# Nanobody design against a MaoC family dehydratase

The target is a MaoC family dehydratase from Nitrospinaceae.

Target sequence: MPKFKEIQIGDSASIERVICLKDIETFSNLTGDKNPLHVDQSFAEKSKFGSRVAHGMLTSSFISTLIGVTLPGEGSIITNISLDFRKPVFIDDSLRTTIEVTKKIDLSKQVHFKIKICNQHSEVVISGIVKAICRE

Starting nanobody, numbered sequentially along the chain: QVQLQESGGGLVQPGGSLRLSCAASGFTISKYEMRWYRQAPGEEREFVAFIYARGGSTNYADSVKGRFTISRDNGKNTLYLQMNSLKPEDTAVYFCVARVGAMEFSWGQGTQVTVSS

Modelled complex:
Amino acid sequence: MPKFKEIQIGDSASIERVICLKDIETFSNLTGDKNPLHVDQSFAEKSKFGSRVAHGMLTSSFISTLIGVTLPGEGSIITNISLDFRKPVFIDDSLRTTIEVTKKIDLSKQVHFKIKICNQHSEVVISGIVKAICRE
Amino acid sequence: QVQLQESGGGLVQPGGSLRLSCAASGFTISKYEMRWYRQAPGEEREFVAFIYARGGSTNYADSVKGRFTISRDNGKNTLYLQMNSLKPEDTAVYFCVARVGAMEFSWGQGTQVTVSS
Repeated sequence: MPKFKEIQIGDSASIERVICLKDIETFSNLTGDKNPLHVDQSFAEKSKFGSRVAHGMLTSSFISTLIGVTLPGEGSIITNISLDFRKPVFIDDSLRTTIEVTKKIDLSKQVHFKIKICNQHSEVVISGIVKAICRE
Repeated sequence: QVQLQESGGGLVQPGGSLRLSCAASGFTISKYEMRWYRQAPGEEREFVAFIYARGGSTNYADSVKGRFTISRDNGKNTLYLQMNSLKPEDTAVYFCVARVGAMEFSWGQGTQVTVSS
């Protein structure tokens, strides 16, 4: 796990996750977000999507995994997330989340990242920025 | 190029069975959500069933639950719809559909199913 001084602009990390039905059910129960588009087959099949879609907050959550585990890693604190939800994510879609360092602020040990989340069709489903403070 | 070709339609008596096939080319069906839709004369297209990418979890319209089964054979790159206990109300053109992007779909030409005594 790199210390703040070792982090350079252009450094990146990525993680790949399949969004399964159990993930959606767990997230719905945990957060109380039971919007029928996510949890009700009959409702979702009649929608423009034709099937249930994952919560946007669930599909973006792996940004937190990258920040907290990989880059900057252990002890880092997310201070800001700004995201655009561009396309829906369906059950069993495969997502690749990538963060890339765009800016460093030495005084506060703050790092800014651009975010891209792509599906198995190479479409960007989520984009945005994250700011985090490094432990050291 | 994504291509879908349905087959297995025909004339059948009420209570009978048919199995529809959809041969796919230009993509690997196991990576994509696959669906069946149907359209009776003068009606809008109606959702019948889907099977999710990879894991193969399924869902059905209420009107066909317990009678129809969607499945796929990844080795043959083929989607199936097993239709049992057919009713005259099931008479329609049946379409194989692939979700090839988040909101992009590729449709087959359809196969006619006629349930008549």

All structures here are computer models, and the binding outcomes are predicted from them rather than measured.

## E33D

E33D is expected to hurt binding relative to the starting design. The binder's Glu33, in CDR1, only grazes target Ser51 and Phe90, yet with Asp the model finds no reliable pose. The charge is unchanged, so side-chain reach may matter, though such faint contacts explain little.

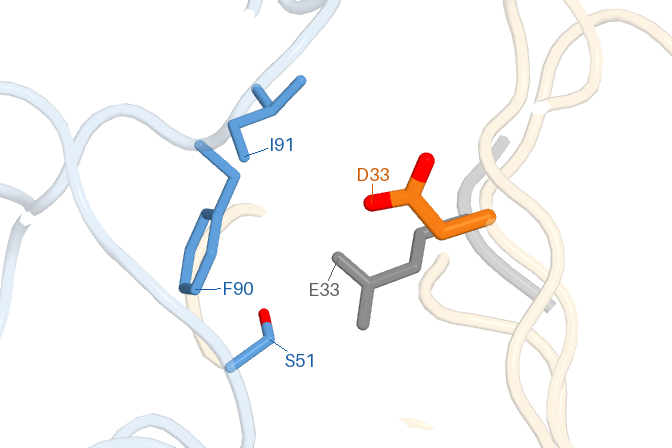
E33D near target Ser51, Phe90 and Ile91, with the old side chain gray, the new one orange and target residues blue. These views use one predicted model apiece and draw its polar contacts as dashes; the text goes by what most predictions agree on, which may be fewer bonds.

## N59G + G101L

N59G + G101L is predicted to bind about as well as the starting design. In CDR2, Gly59 gives up most of Asn59's packing against target Gln41. In CDR3, Leu101 rests on target Glu123, which Gly101 only brushed.

The binder's Arg35 and Arg99 gain hydrogen bonds to the target backbone, but other contacts go, including Arg99's salt bridge with target Asp93. Gains and losses may cancel, and neither change is kept.

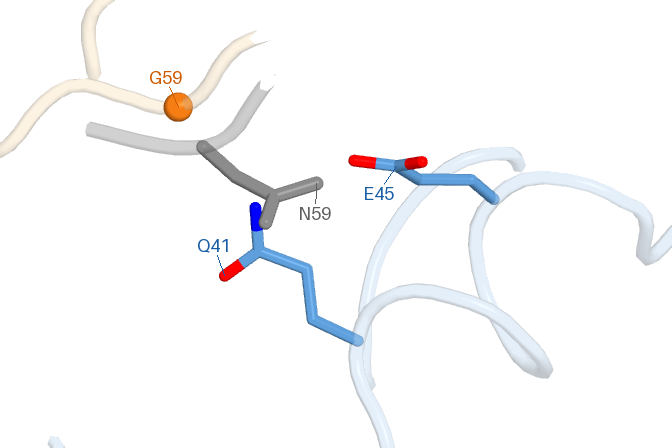
N59G beside target Gln41 and Glu45.

## Y32V + R99Y

Y32V + R99Y is inferior to the starting design by the score. The binder's Tyr32 in CDR1 lay against target His121, while Arg99 in CDR3 packed on target Phe90 and paired with Asp93. The candidate has no dependable pose. Tyrosine cannot supply that salt bridge, a plausible cost, but the two changes cannot be separated here.

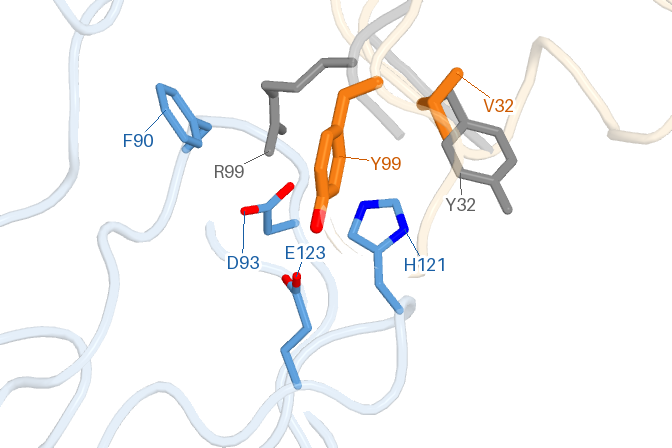
Y32V + R99Y laid onto the earlier design's pose, with target Phe90, Asp93, His121 and Glu123.

## Y52L

Y52L is predicted to bind far better than the starting design and becomes the current lead. In CDR2, Tyr52 touched both Ile91 and Asp92 of the target. Leu52 keeps the hydrophobic contact with Ile91, and the binder's Arg54 now packs against Asp92. The smaller aliphatic side chain may fit Ile91 more neatly while letting a positive residue approach the acid.

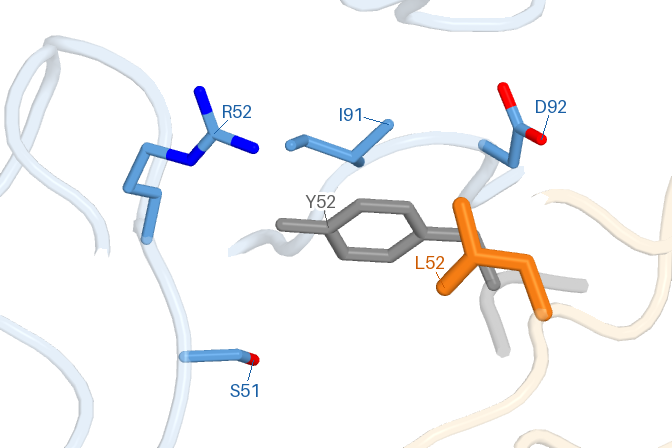
Y52L with target Ser51, Arg52, Ile91 and Asp92.

## A102T + F105Y

A102T + F105Y, both in CDR3, is expected to hurt badly compared with the current lead. The binder's Ala102 nestled against target Lys87 and Pro88, its backbone hydrogen-bonded to Glu123, while Phe105 barely reached target Phe49. No trustworthy pose remains. Branched threonine could crowd the alanine's site, although the added tyrosine hydroxyl may also contribute.

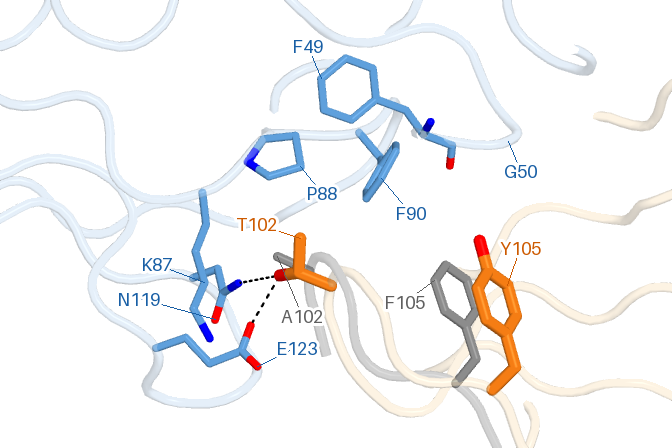
A102T + F105Y with target Phe49, Lys87, Pro88, Phe90 and Glu123.

## Y32L

Y32L is level with the current lead by the score and is not kept. Leu32 only skims target His121, where the tyrosine ring packed, and the binder's Arg54 gains a hydrogen bond to the backbone of target Asp92. The ring therefore seems dispensable, at least when leucine replaces it.

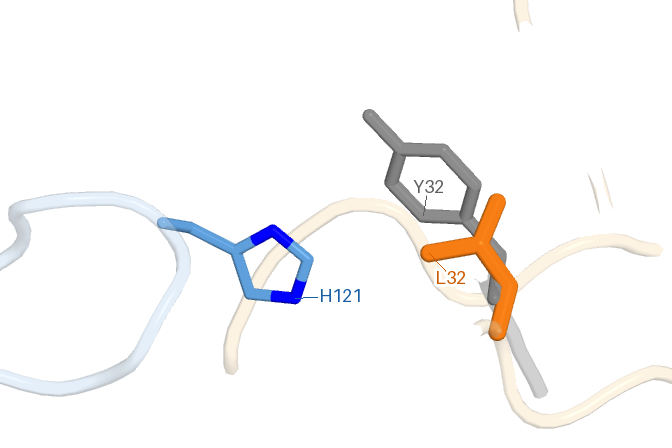
Y32L next to target His121.

## E33G + A102S

E33G + A102S is predicted to bind much worse than the current lead. Glycine removes the binder side chain that grazed target Ser51 and Phe90, and serine puts a hydroxyl where Ala102 met target Lys87 and Pro88. The model cannot place this candidate with confidence. Either change could be responsible, as both positions also feature in earlier losses.

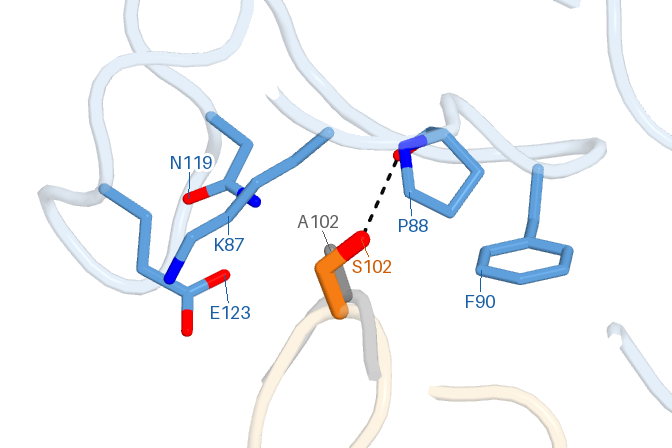
A102S with target Lys87, Pro88, Phe90, Asn119 and Glu123.

## A53L

A53L is expected to make little difference to the current lead. Ala53 in CDR2 had no consistent target contact, whereas Leu53 packs on target Asp92. The binder's Leu52 also reaches Asp92, and Arg54 gains backbone hydrogen bonds with it. These extra contacts bring no clear predicted gain, so Ala53 stays.

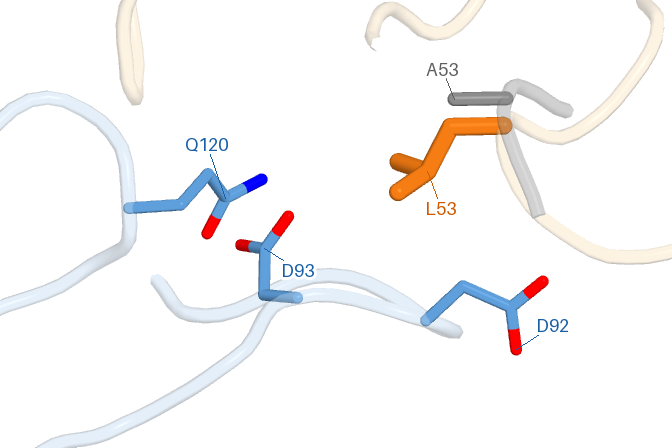
A53L near target Asp92, Asp93 and Gln120.

## L52E

L52E is far inferior to the current lead by the score. The binder's Leu52 packed against target Ile91, and with glutamate there is no convincing pose. A carboxylate suits that hydrophobic contact poorly and may be repelled by target Asp92. This fits the order at this position: leucine first, then tyrosine, both able to offer Ile91 a nonpolar surface.

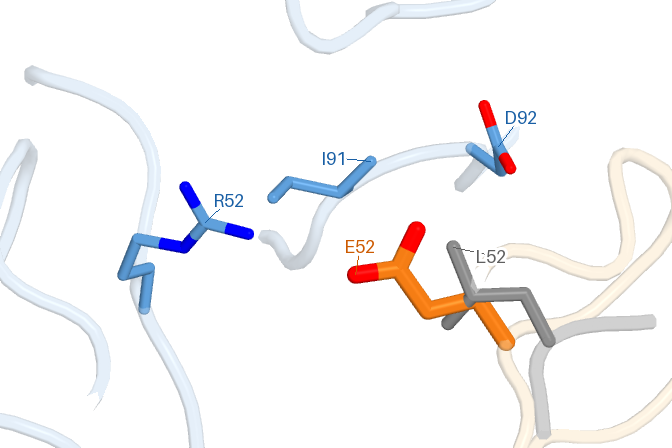
L52E with target Arg52, Ile91 and Asp92.

## F105W

F105W is expected to hurt relative to the current lead. The binder's Phe105 lightly touched target Phe49, but Trp105 holds no steady contact.

The binder's Arg35 trades its hydrogen bond to the target's Phe49 backbone and its packing on Gly50 for a salt bridge with Glu45 and a hydrogen bond to the Gly50 backbone. Binder Phe50 also loses its packing on target Ser51. The larger ring may disturb how the binder sits on this loop.

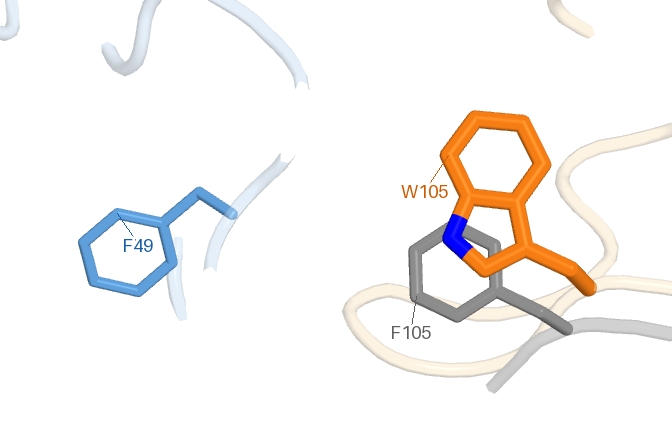
F105W beside target Phe49.

## G101S

G101S is predicted to bind far worse than the current lead. Like glycine, Ser101 makes only glancing contact with target His121 and Glu123. Farther off, the binder's Arg35 moves its hydrogen bond from the backbone of target Phe49 to that of Gly50, and binder Phe50 loses its packing on target Ser51.

The local contacts do not explain so large a drop. Bulk alone is an unlikely cause, since leucine was tolerated here alongside N59G.

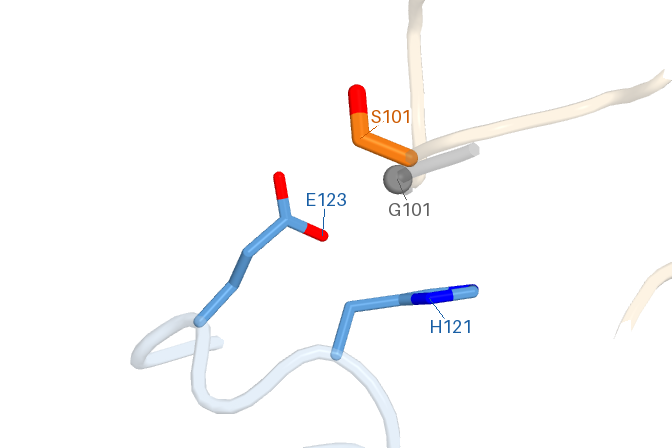
G101S with target His121 and Glu123.

## F50H + S57R

F50H + S57R, both in CDR2, is superior by the score and becomes the current lead. The binder's Phe50 packed against target Gln41 and Ser51, which His50 touches only lightly, and binder Arg35 loses a hydrogen bond to Ser51. Ser57 had no steady contact, but Arg57 reaches Leu21 on a target helix.

Arginine's long aliphatic stem may provide useful packing, and histidine may suit its polar neighbors. Neither change is tested alone, so the credit belongs to the pair.

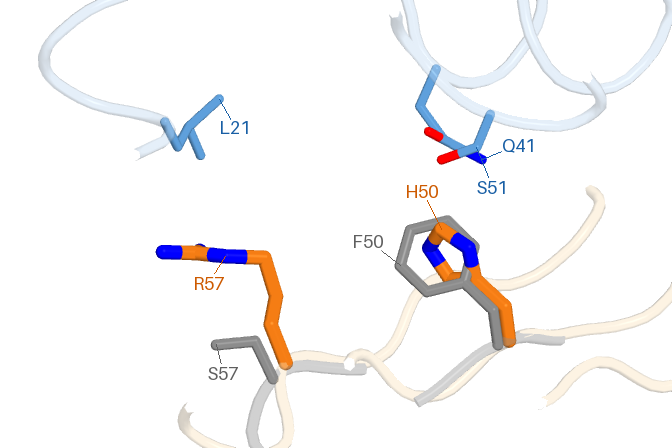
F50H + S57R with target Leu21, Gln41 and Ser51.

## A102K

A102K is expected to hurt severely against the current lead. The binder's Ala102 fitted against target Lys87 and Pro88 with a backbone hydrogen bond to Glu123, and the lysine candidate has no reliable pose. This single change shows that the position is sensitive in itself. A long side chain probably lacks room, and its charge may add repulsion from Lys87.

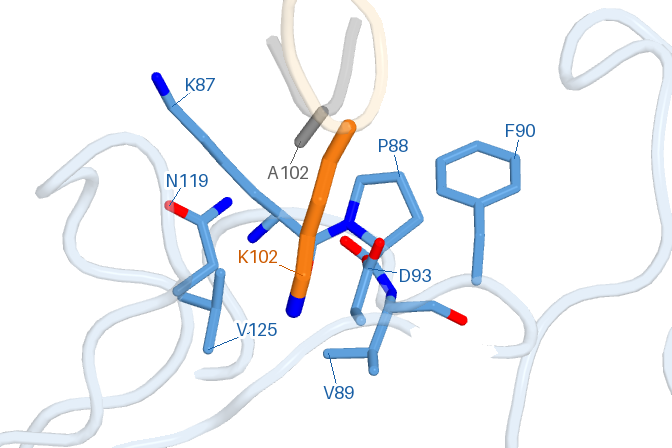
A102K laid onto the earlier design's pose, with target residues including Lys87, Pro88, Phe90 and Asp93.

## G101A

G101A is predicted to bind much like the current lead and is not carried forward. Ala101 adds packing on target His121, which glycine only brushed. Since a methyl group is tolerated, the earlier trouble with serine may stem from its polar hydroxyl rather than a strict need for glycine.

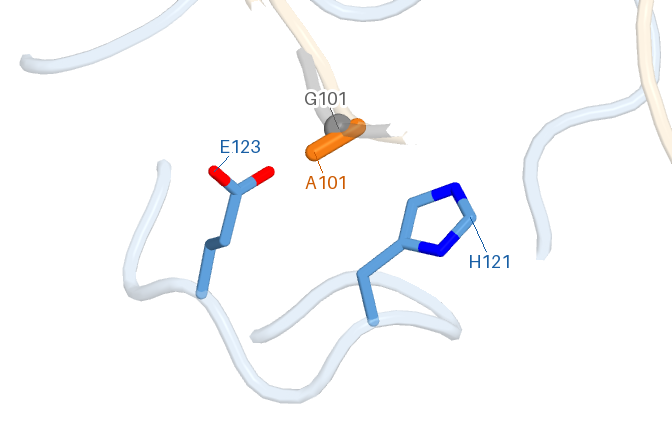
G101A next to target His121 and Glu123.

## R35G + R54S

R35G + R54S is markedly inferior to the current lead by the score. In CDR1, Arg35 hydrogen-bonded to the backbone of target Phe49 and packed on Gly50. In CDR2, Arg54 lay against target Val18 and Asp92. Without them the model settles on no credible pose. Such short replacements probably cannot reach either patch, but each change's share is unknown.

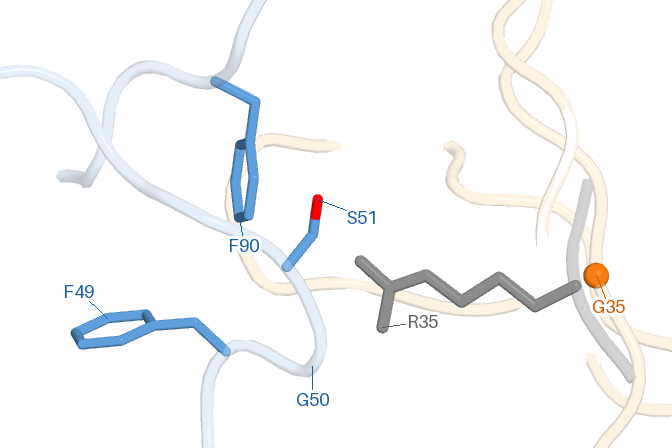
R35G laid onto the earlier design's pose, with target Phe49, Gly50, Ser51 and Phe90.

## A53L with His50 and Arg57 in place

A53L is now predicted to bind better than the current lead and is kept. Leu53 again packs on target Asp92, where alanine made no lasting contact. Hydrogen bonds also appear from the binder's Arg54 backbone to target Asp92, from binder Glu33 to target Ser51, and from binder Asn59 to target Arg52.

The same change was neutral before F50H + S57R. That pair may let CDR2 settle so that the leucine's packing is accompanied by more polar contacts.

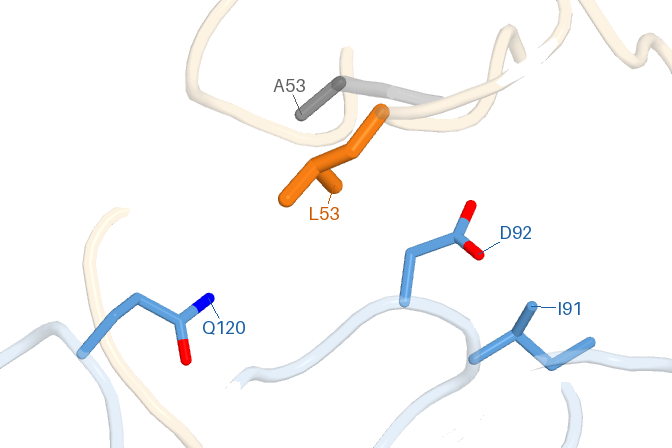
A53L with target Ile91, Asp92 and Gln120.

## A102L

A102L is expected to hurt greatly compared with the current lead. The binder's Ala102 packed against target Lys87 and Pro88 and bonded through its backbone to Glu123, while leucine leaves no dependable pose. Leucine is uncharged, so crowding is the simpler inference, consistent with losses for every candidate carrying something larger than alanine here.

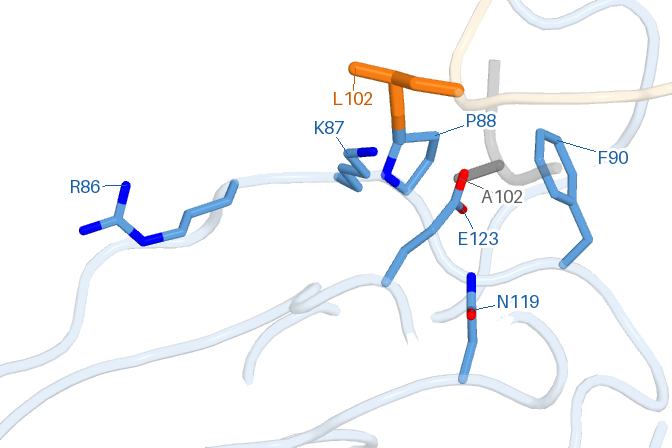
A102L with target Arg86, Lys87, Pro88, Phe90 and Glu123.

## What this target wants from a binder

The best design carries F50H + Y52L + A53L + S57R, all in CDR2. It is predicted to bind far better than the starting nanobody, and its interface is modeled with confidence.

Final sequence: QVQLQESGGGLVQPGGSLRLSCAASGFTISKYEMRWYRQAPGEEREFVAHILLRGGRTNYADSVKGRFTISRDNGKNTLYLQMNSLKPEDTAVYFCVARVGAMEFSWGQGTQVTVSS

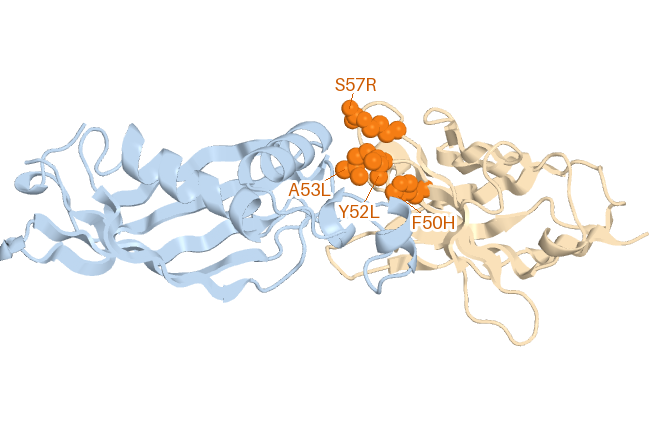
The whole final complex, with the target pale blue, the binder pale orange and side chains that differ from the start as orange spheres.

In CDR2, the predictions favor leucine at 52 against target Ile91. They also favor His50 and Arg57 together, touching target Gln41 and Leu21, and, with that pair present, leucine at 53 against target Asp92.

In CDR3, they favor keeping the small Ala102 against target Lys87 and Pro88, with binder backbone hydrogen bonds from positions 100 and 102 to target His121 and Glu123. Binder Met103 offers hydrophobic packing to target Phe49 and Pro88, though it is never varied.

Long polar side chains supply much of the rest: binder Glu33 to target Ser51, Arg35 to the target's Phe49 backbone, Arg54 to target Val18 and Asp92, and Arg99 to target Phe90 and Asp93. These three arginines are only replaced in paired changes, so their individual worth is uncertain.

The binder tolerates leucine at 32 and alanine at 101. The predictions disfavor glutamate at 52, aspartate at 33, serine at 101, tryptophan at 105 and bulky side chains at 102.